# Side-chain variation in a minibinder against a GNAT-family acetyltransferase

The target was a GNAT-family acetyltransferase, represented by this sequence: MKFNMVENNVVLLRPLVRGDSPALLAAGSYPEIWSYMSTTIEDESDVHNFVENALSNKSLMKEYPFVIVDKLSGQIIGSTRFMDIDSKHQRLEIGTTWLTPSFWRTAVNTNCKYLLLTYCFEVLGLQRVQIKTDHDNLRSQKAIERIGATKEGVLRNHMIRKDGSTRHTVMYSITLQEWPKVKAHLEILLEME

The starting design was an 84-residue minibinder: DRETNVTLAEVEAEALRIAESPAERADVVRVLAAFRERNGVPSDDAPLTRAHLREISRLLRPVAIKNGRDFFRYFEAIVALIMR

This is the structural model for those sequences.
């Protein structure tokens, strides 16, 4: 699969590049972003590791990392990735998604999901897009459900967290057959937000 | 502005159904009464526009927050009415 940037009047999602590190550090230096994520960005070492991991997985064709650019300010305000890319089975995951807190409770997340899901189903012709989150992350679960994704179940003992505790993971997905209804739902969310 | 098949009566009924206390229900009633006065709604059974529903949703956000509810509680209920 080849991937391109996506954009509308609100956001630009473009490929993450190494030069983005200072902006990603500025946007990501808020501890509340990382409470349920496998990584953190507190300092230059953290953002270096985040960026090098993203670019390494891109070079291995496992992932495709985007930065999220706010069109009004021109600033990088977060990132997201295509993950678990499987061209044979026509599926991928949208994951490692975060926004700087000042853009929480805005239309940005809905715009990002709208652009990415439209690209996945209508340009790439995928069968399935999945989104996973920590069983304890109720805010993320509600956000995923709000966009119209279907809860498929809980992957018990799925991961070991940074602190050594066991994470259960909630699996959500959107299928090609569901996409027209999900798209209409997202368009209403965008109009109402 | 796009007209919907959703009426103010339906919005009020749904908002009152999901409110969890007498105080929250009183806040819902007060907010919708203010909306009705400001917008000159001719009948609670008349279809609302999308802009009306957006305004109602925004007016109900503080009600949700004040009562310890999810920020999107009433927003999601209104979107569900539109989507039915």
């Amino acid at each position: 699969m080849k991937f391109n940037m996506v954009e509308n009047n609100v956001v630009l999602l473009r490929p993450l590049v190494r030069g983005d590190s200072p902006a990603l550090l500025a946007a990501g230096s808020y501890p509340e972003i990382w409470s349920y994520m496998s990584t953190t960005i507190e300092d230059e070492s953290d953002v270096h590791n985040f960026v090098e991991n993203a670019l390494s997985n891109k070079s291995l064709m496992k992932e495709y990392p985007f930065v999220i650019v706010d069109k009004l300010s021109g600033q990088i305000i977060g990132s997201t990735r295509f993950m678990d890319i499987d061209s044979k089975h026509q599926r991928l995951e949208i994951g490692t998604t975060w926004l700087t807190p000042s853009f929480w409770r805005t239309a940005v997340n809905t715009n990002c999901k709208y652009l990415l899901l439209t690209y996945c189903f209508e340009v790439l012709g995928l069968q399935r897009v999945q989104i996973k989150t920590d069983h304890d992350n109720l805010r993320s679960q509600k956000a995923i459900e709000r966009i119209g994704a279907t809860k498929e179940g809980v992957l018990r003992n799925h991961m070991i967290r940074k602190d050594g505790s066991t994470r259960h993971t909630v699996m959500y997905s959107i299928t090609l057959q569901e996409w027209p209804k999900v798209k209409a739902h997202l368009e209403i969310l965008l109009e109402m937000e | 502005d796009r007209e919907t098949n959703v009426t103010l009566a339906e919005v009020e009924a749904e908002a009152l159904r999901i409110a969890e206390s007498p105080a929250e229900r009183a806040d819902v009633v007060r907010v919708l009464a203010a909306f009705r006065e400001r917008n000159g709604v001719p009948s609670d059974d008349a279809p609302l526009t999308r802009a009306h529903l957006r305004e109602i949703s925004r007016l109900l956000r503080p009600v949700a927050i004040k009562n310890g509810r999810d920020f999107f509680r009433y927003f999601e209920a209104i979107v569900a009415l539109i989507m039915r």

The site centred on the target's C-terminal helix, where I188, L189 and M192 formed a hydrophobic patch bordered by H185, E191 and the terminal E193. The target's basic R105 and R146 lay nearby. The binder faced this surface with helices 3 and 4 and the loop between them.

All structures and binding outcomes described here were computed, and none was measured. Each step made one swap in the parent, meaning the best design up to that point.

## Polar positions on helices 3 and 4 and near the N-terminus

Consider E76H, which tended to worsen predicted binding. In the parent, E76 on helix 4 lay against target R146 and formed a salt bridge with it. The variant could not be placed reliably on the target, but a mostly neutral histidine would be expected to forfeit that charge pairing.

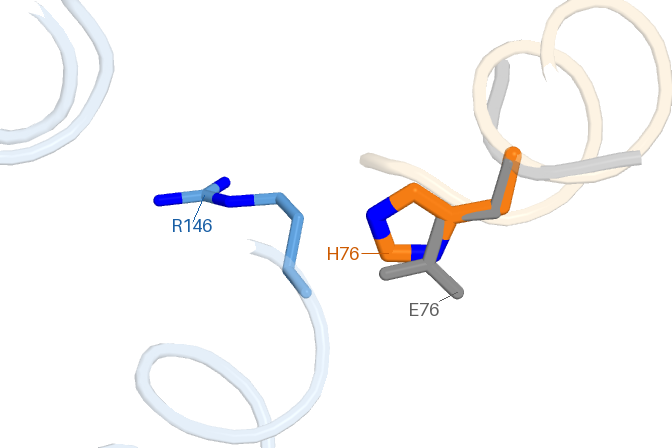
E76H beside target R146, with the old side chain in gray, the new one in orange and the target in blue. These views use one predicted model apiece and draw its polar contacts as dashes; the discussion ignores those that don't recur across predictions.

With R58V, the binder appeared in the predictions to bind about as tightly. R58, on helix 3, had donated a hydrogen bond to the backbone of target E193. The variant's geometry was uncertain, but a valine side chain cannot make this bond, which was therefore probably dispensable. The parent was retained.

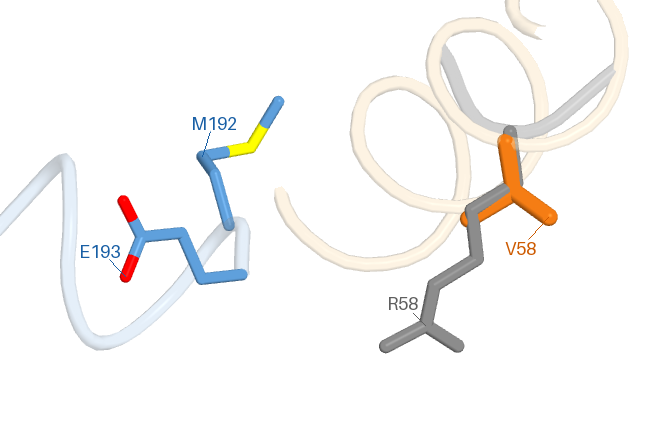
R58V with target M192 and E193.

If N5G was made, binding was predicted to be comparable. Neither residue at this binder loop position made steady contact with the target, consistent with the neutral result, and the swap was not kept.

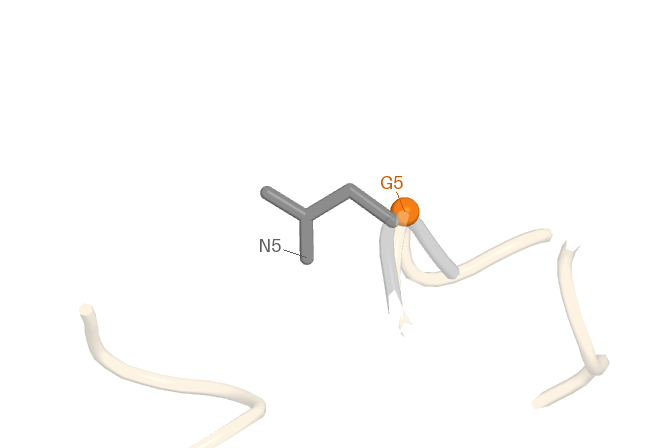
N5G, with no target residue close enough to be drawn.

## The M192 contact and the connecting loop

Relative to the parent, L53I was predicted to bind worse. L53, on helix 3, had rested against target M192, and no dependable arrangement emerged for the variant. Isoleucine is similarly hydrophobic but branches nearer the backbone, so the cost may have come from shape or from weaker helix formation.

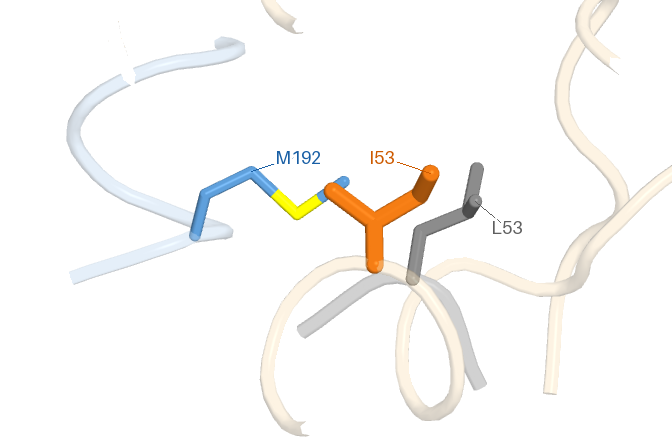
L53I beside target M192.

For F71H, modelled binding persisted essentially unchanged. The binder's loop residue F71 lay against target R105, and histidine preserved this contact while adding a hydrogen bond to the same arginine. The bond brought no evident gain, perhaps because it competed with water, and phenylalanine stayed.

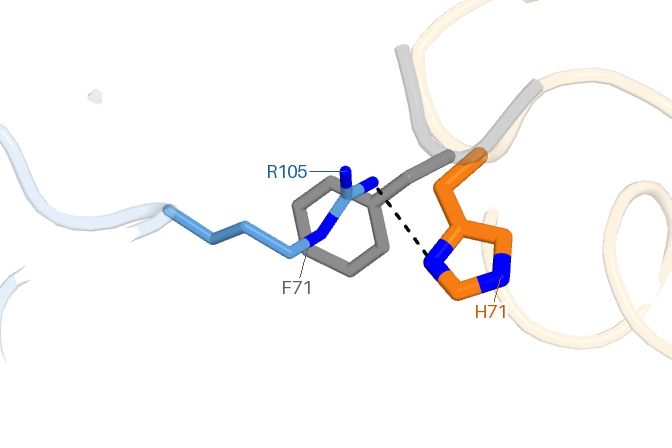
F71H beside target R105.

D70Q, applied to the same parent, yielded a looser predicted binder. D70, in the binder's loop, had formed a salt bridge with target R146. Although the glutamine variant gave no trustworthy complex, losing a negative charge beside this basic surface was a plausible cause.

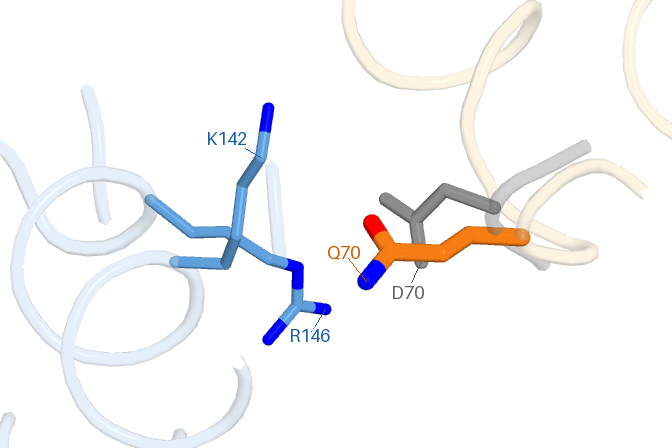
D70Q with target K142 and R146.

## Helix 4 and the adjoining loop

The next swap, I78F, tended to worsen computed binding. I78, on helix 4, only grazed target M192. A bulkier ring may have disturbed the packing there or within the binder, though its placement could not be established. The starting design remained the parent.

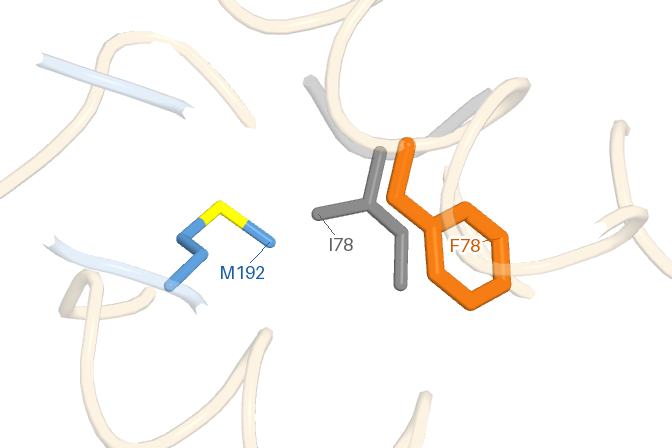
I78F beside target M192.

With E76D, the binder was predicted to bind far more tightly, and this variant became the parent. Aspartate kept both the packing and the salt bridge with target R146, while binder V79 lost its contact with target I188. These contacts did not explain so large a gain. One possibility is that the shorter acid held its charge in place with less loss of flexibility. Together with E76H, the result suggested that both charge and length mattered.

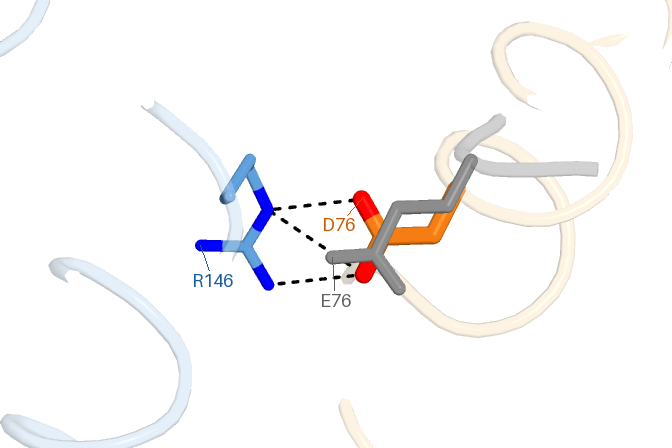
E76D beside target R146.

When F75T was added, predicted binding was better, and the swap was carried forward. The phenylalanine on helix 4 had touched target R146, L189, M192 and E193, whereas threonine touched only M192. On helix 3, binder R54 exchanged its hydrogen bond to the backbone of target E191 for packing and a salt bridge with that residue, and binder S57 gained a hydrogen bond to the M192 backbone. The links from binder R58 to target E193 and from binder D70 to target R146 were lost. The smaller side chain may have let the helices settle more favorably on the target.

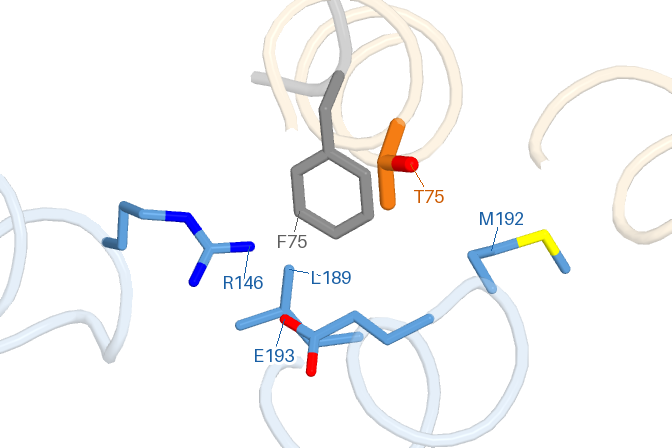
F75T among target R146, L189, M192 and E193.

Relative to this parent, F71Y was computed to bind about the same and was not adopted. Tyrosine lay against target R105 as phenylalanine had, and binder S57 gained packing against target M192. All three rings examined at this loop position thus seemed to serve similarly beside the flat guanidinium group.

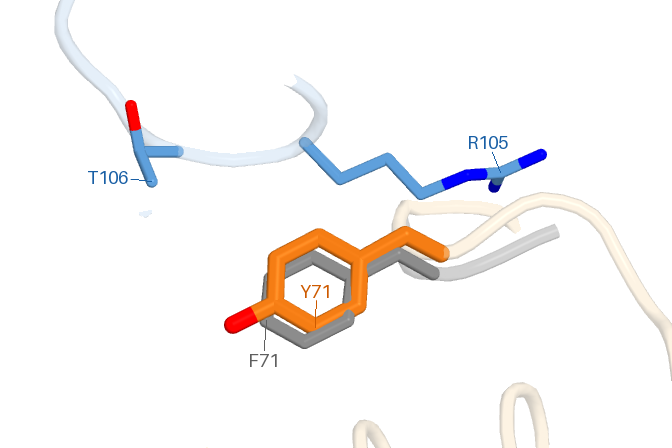
F71Y with target R105 and T106.

For T75N, predicted binding deteriorated. Asparagine replaced threonine's packing against target M192 with a hydrogen bond to its backbone. Binder S57 made the opposite exchange, and binder R50 lost its packing against target E191. Threonine, which was retained, probably suited the position by being compact while still offering the methionine a methyl group.

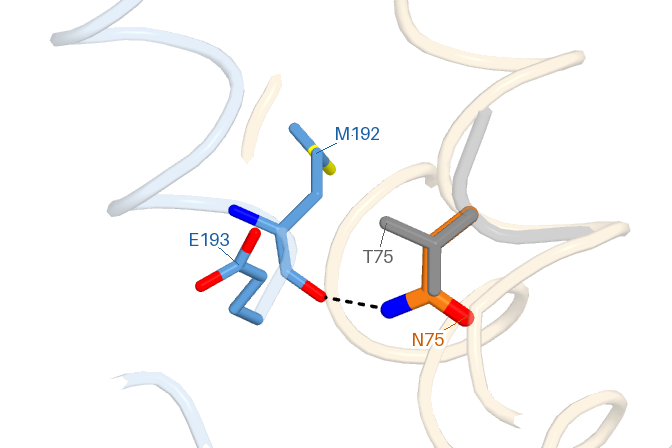
T75N with target M192 and E193.

R73D, applied to this binder, yielded a tighter predicted complex and a new parent. R73, on helix 4, had no steady partner on the target, whereas aspartate formed a salt bridge with target K142. Reversing the charge probably added attraction and may also have relieved repulsion from the basic surface around K142 and R146.

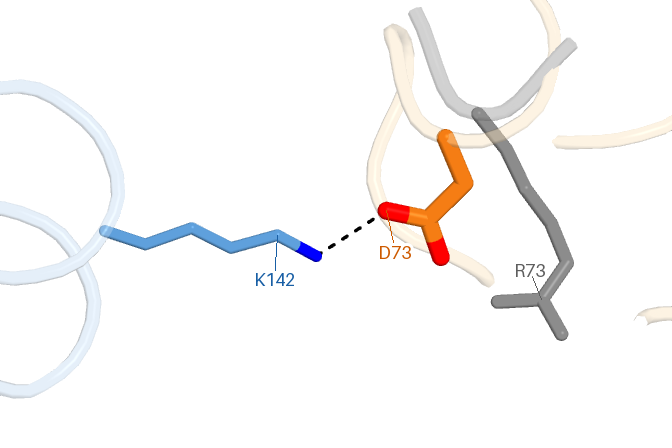
R73D beside target K142.

Consider next V79W, which worsened predicted binding severely. V79, on helix 4, sat against target I188, L189 and M192, in the middle of the hydrophobic patch. No reliable complex was obtained with tryptophan, whose indole was probably too large for the space that valine filled.

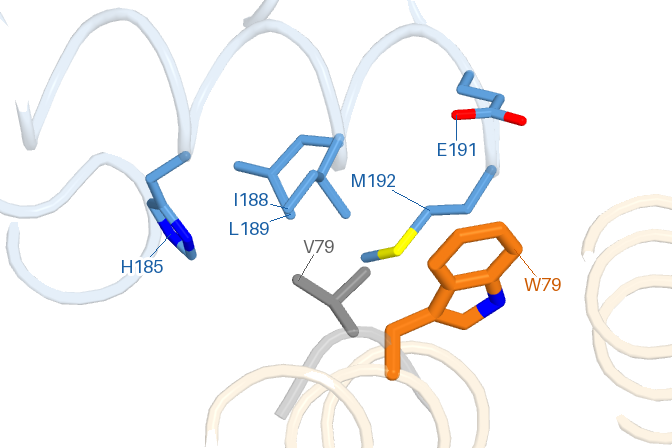
V79W among target H185, I188, L189, E191 and M192.

## Around the target's C-terminus

With F72Y, the modelled binder appeared to hold the target less tightly. The ring, at the start of helix 4, still lay against target R146 and E193, and tyrosine added a hydrogen bond to the backbone of target T106. Accommodating and desolvating the hydroxyl may have cost more than that bond returned.

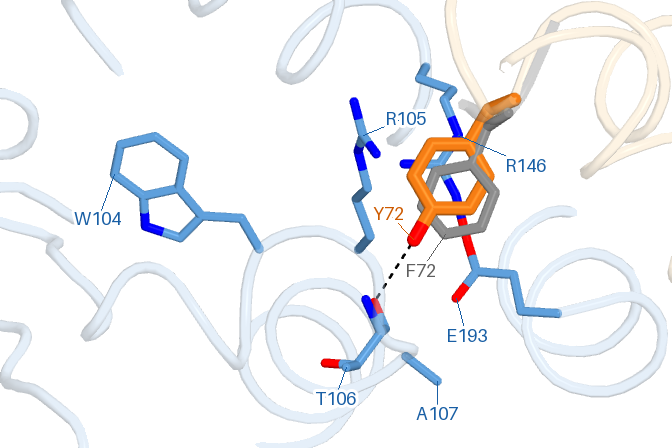
F72Y among target W104, R105, T106, A107, R146 and E193.

If R61E was made, binding was expected to be comparable. R61, on helix 3, had touched target E193 and hydrogen-bonded to the backbones of M192 and E193. Glutamate made no lasting contact, but binder R58 regained its bond to the E193 backbone, possibly in compensation. The parent was unchanged.

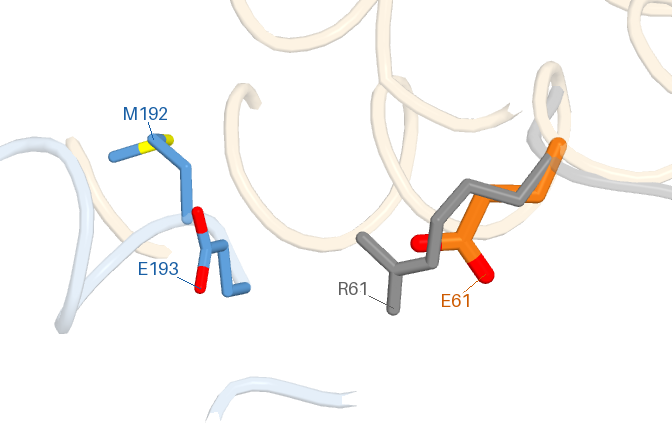
R61E with target M192 and E193.

Relative to the parent, F72G was predicted to bind better, and it was kept. Glycine gave up the ring's packing against target R146 and E193 and only brushed R146. Elsewhere, binder D70 recovered its salt bridge with R146, and binder S57 and I78 came to rest against target M192. Since tyrosine had fared worse, bulk here seemed to hinder the approach of neighboring residues.

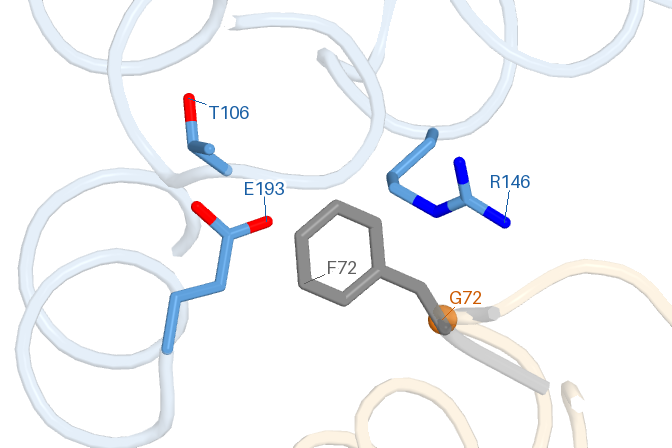
F72G with target T106, R146 and E193.

For V79W, repeated in the parent that now carried G72, computed binding deteriorated sharply. Valine had still contacted target I188, L189 and M192, and the tryptophan variant again could not be positioned with confidence. Removing bulk at binder position 72 apparently made no room at position 79, and valine stayed.

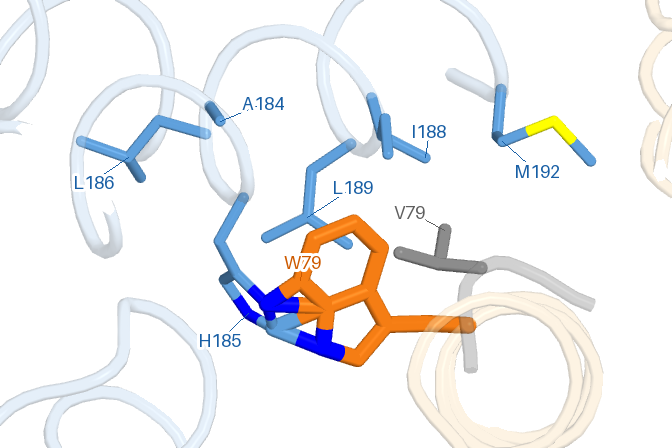
V79W among target A184, H185, L186, I188, L189 and M192.

## The interface as a whole

The best design combined E76D, F75T, R73D and F72G. Its interface was modelled with confidence, and it was predicted to bind far better than the starting design.

Its sequence was: DRETNVTLAEVEAEALRIAESPAERADVVRVLAAFRERNGVPSDDAPLTRAHLREISRLLRPVAIKNGRDFGDYTDAIVALIMR

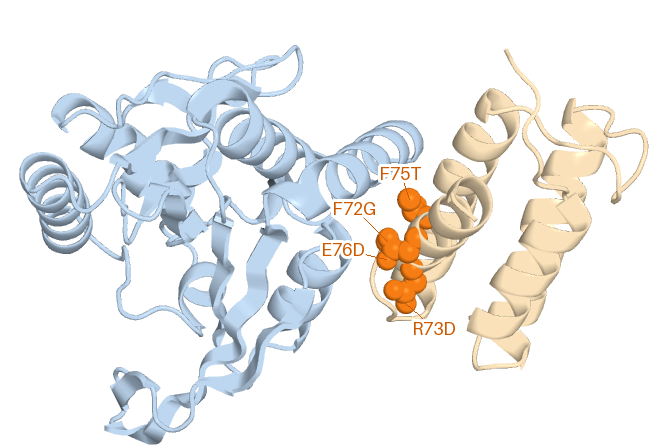
The final complex, with the target in pale blue, the binder in pale orange and the side chains that differ from the start as orange spheres.

Opposite target K142 and R146, the predictions favored short acidic side chains, namely aspartate at binder positions 70, 73 and 76. Over the hydrophobic patch they favored leucine at 53, a compact threonine at 75, isoleucine at 78 and valine at 79, with the unvaried I82 and M83 extending the contact along the target helix. Binder R50 and R54 paired with target E191, and S57 bonded to the M192 backbone, although none of these three was tested by a swap. Binder position 72 did best with no side chain, position 71 accepted each ring tried against target R105, and the arginines at 58 and 61 could individually be replaced.

The predictions disfavored removing the charge at binder positions 70 or 76, changing the branching at 53, placing asparagine at 75, and having aromatic bulk at 72, 75, 78 and above all 79. An added hydrogen bond was no guarantee of improvement. In these models, the target was best matched by complementary charge and by side chains small enough to let both helices sit against it.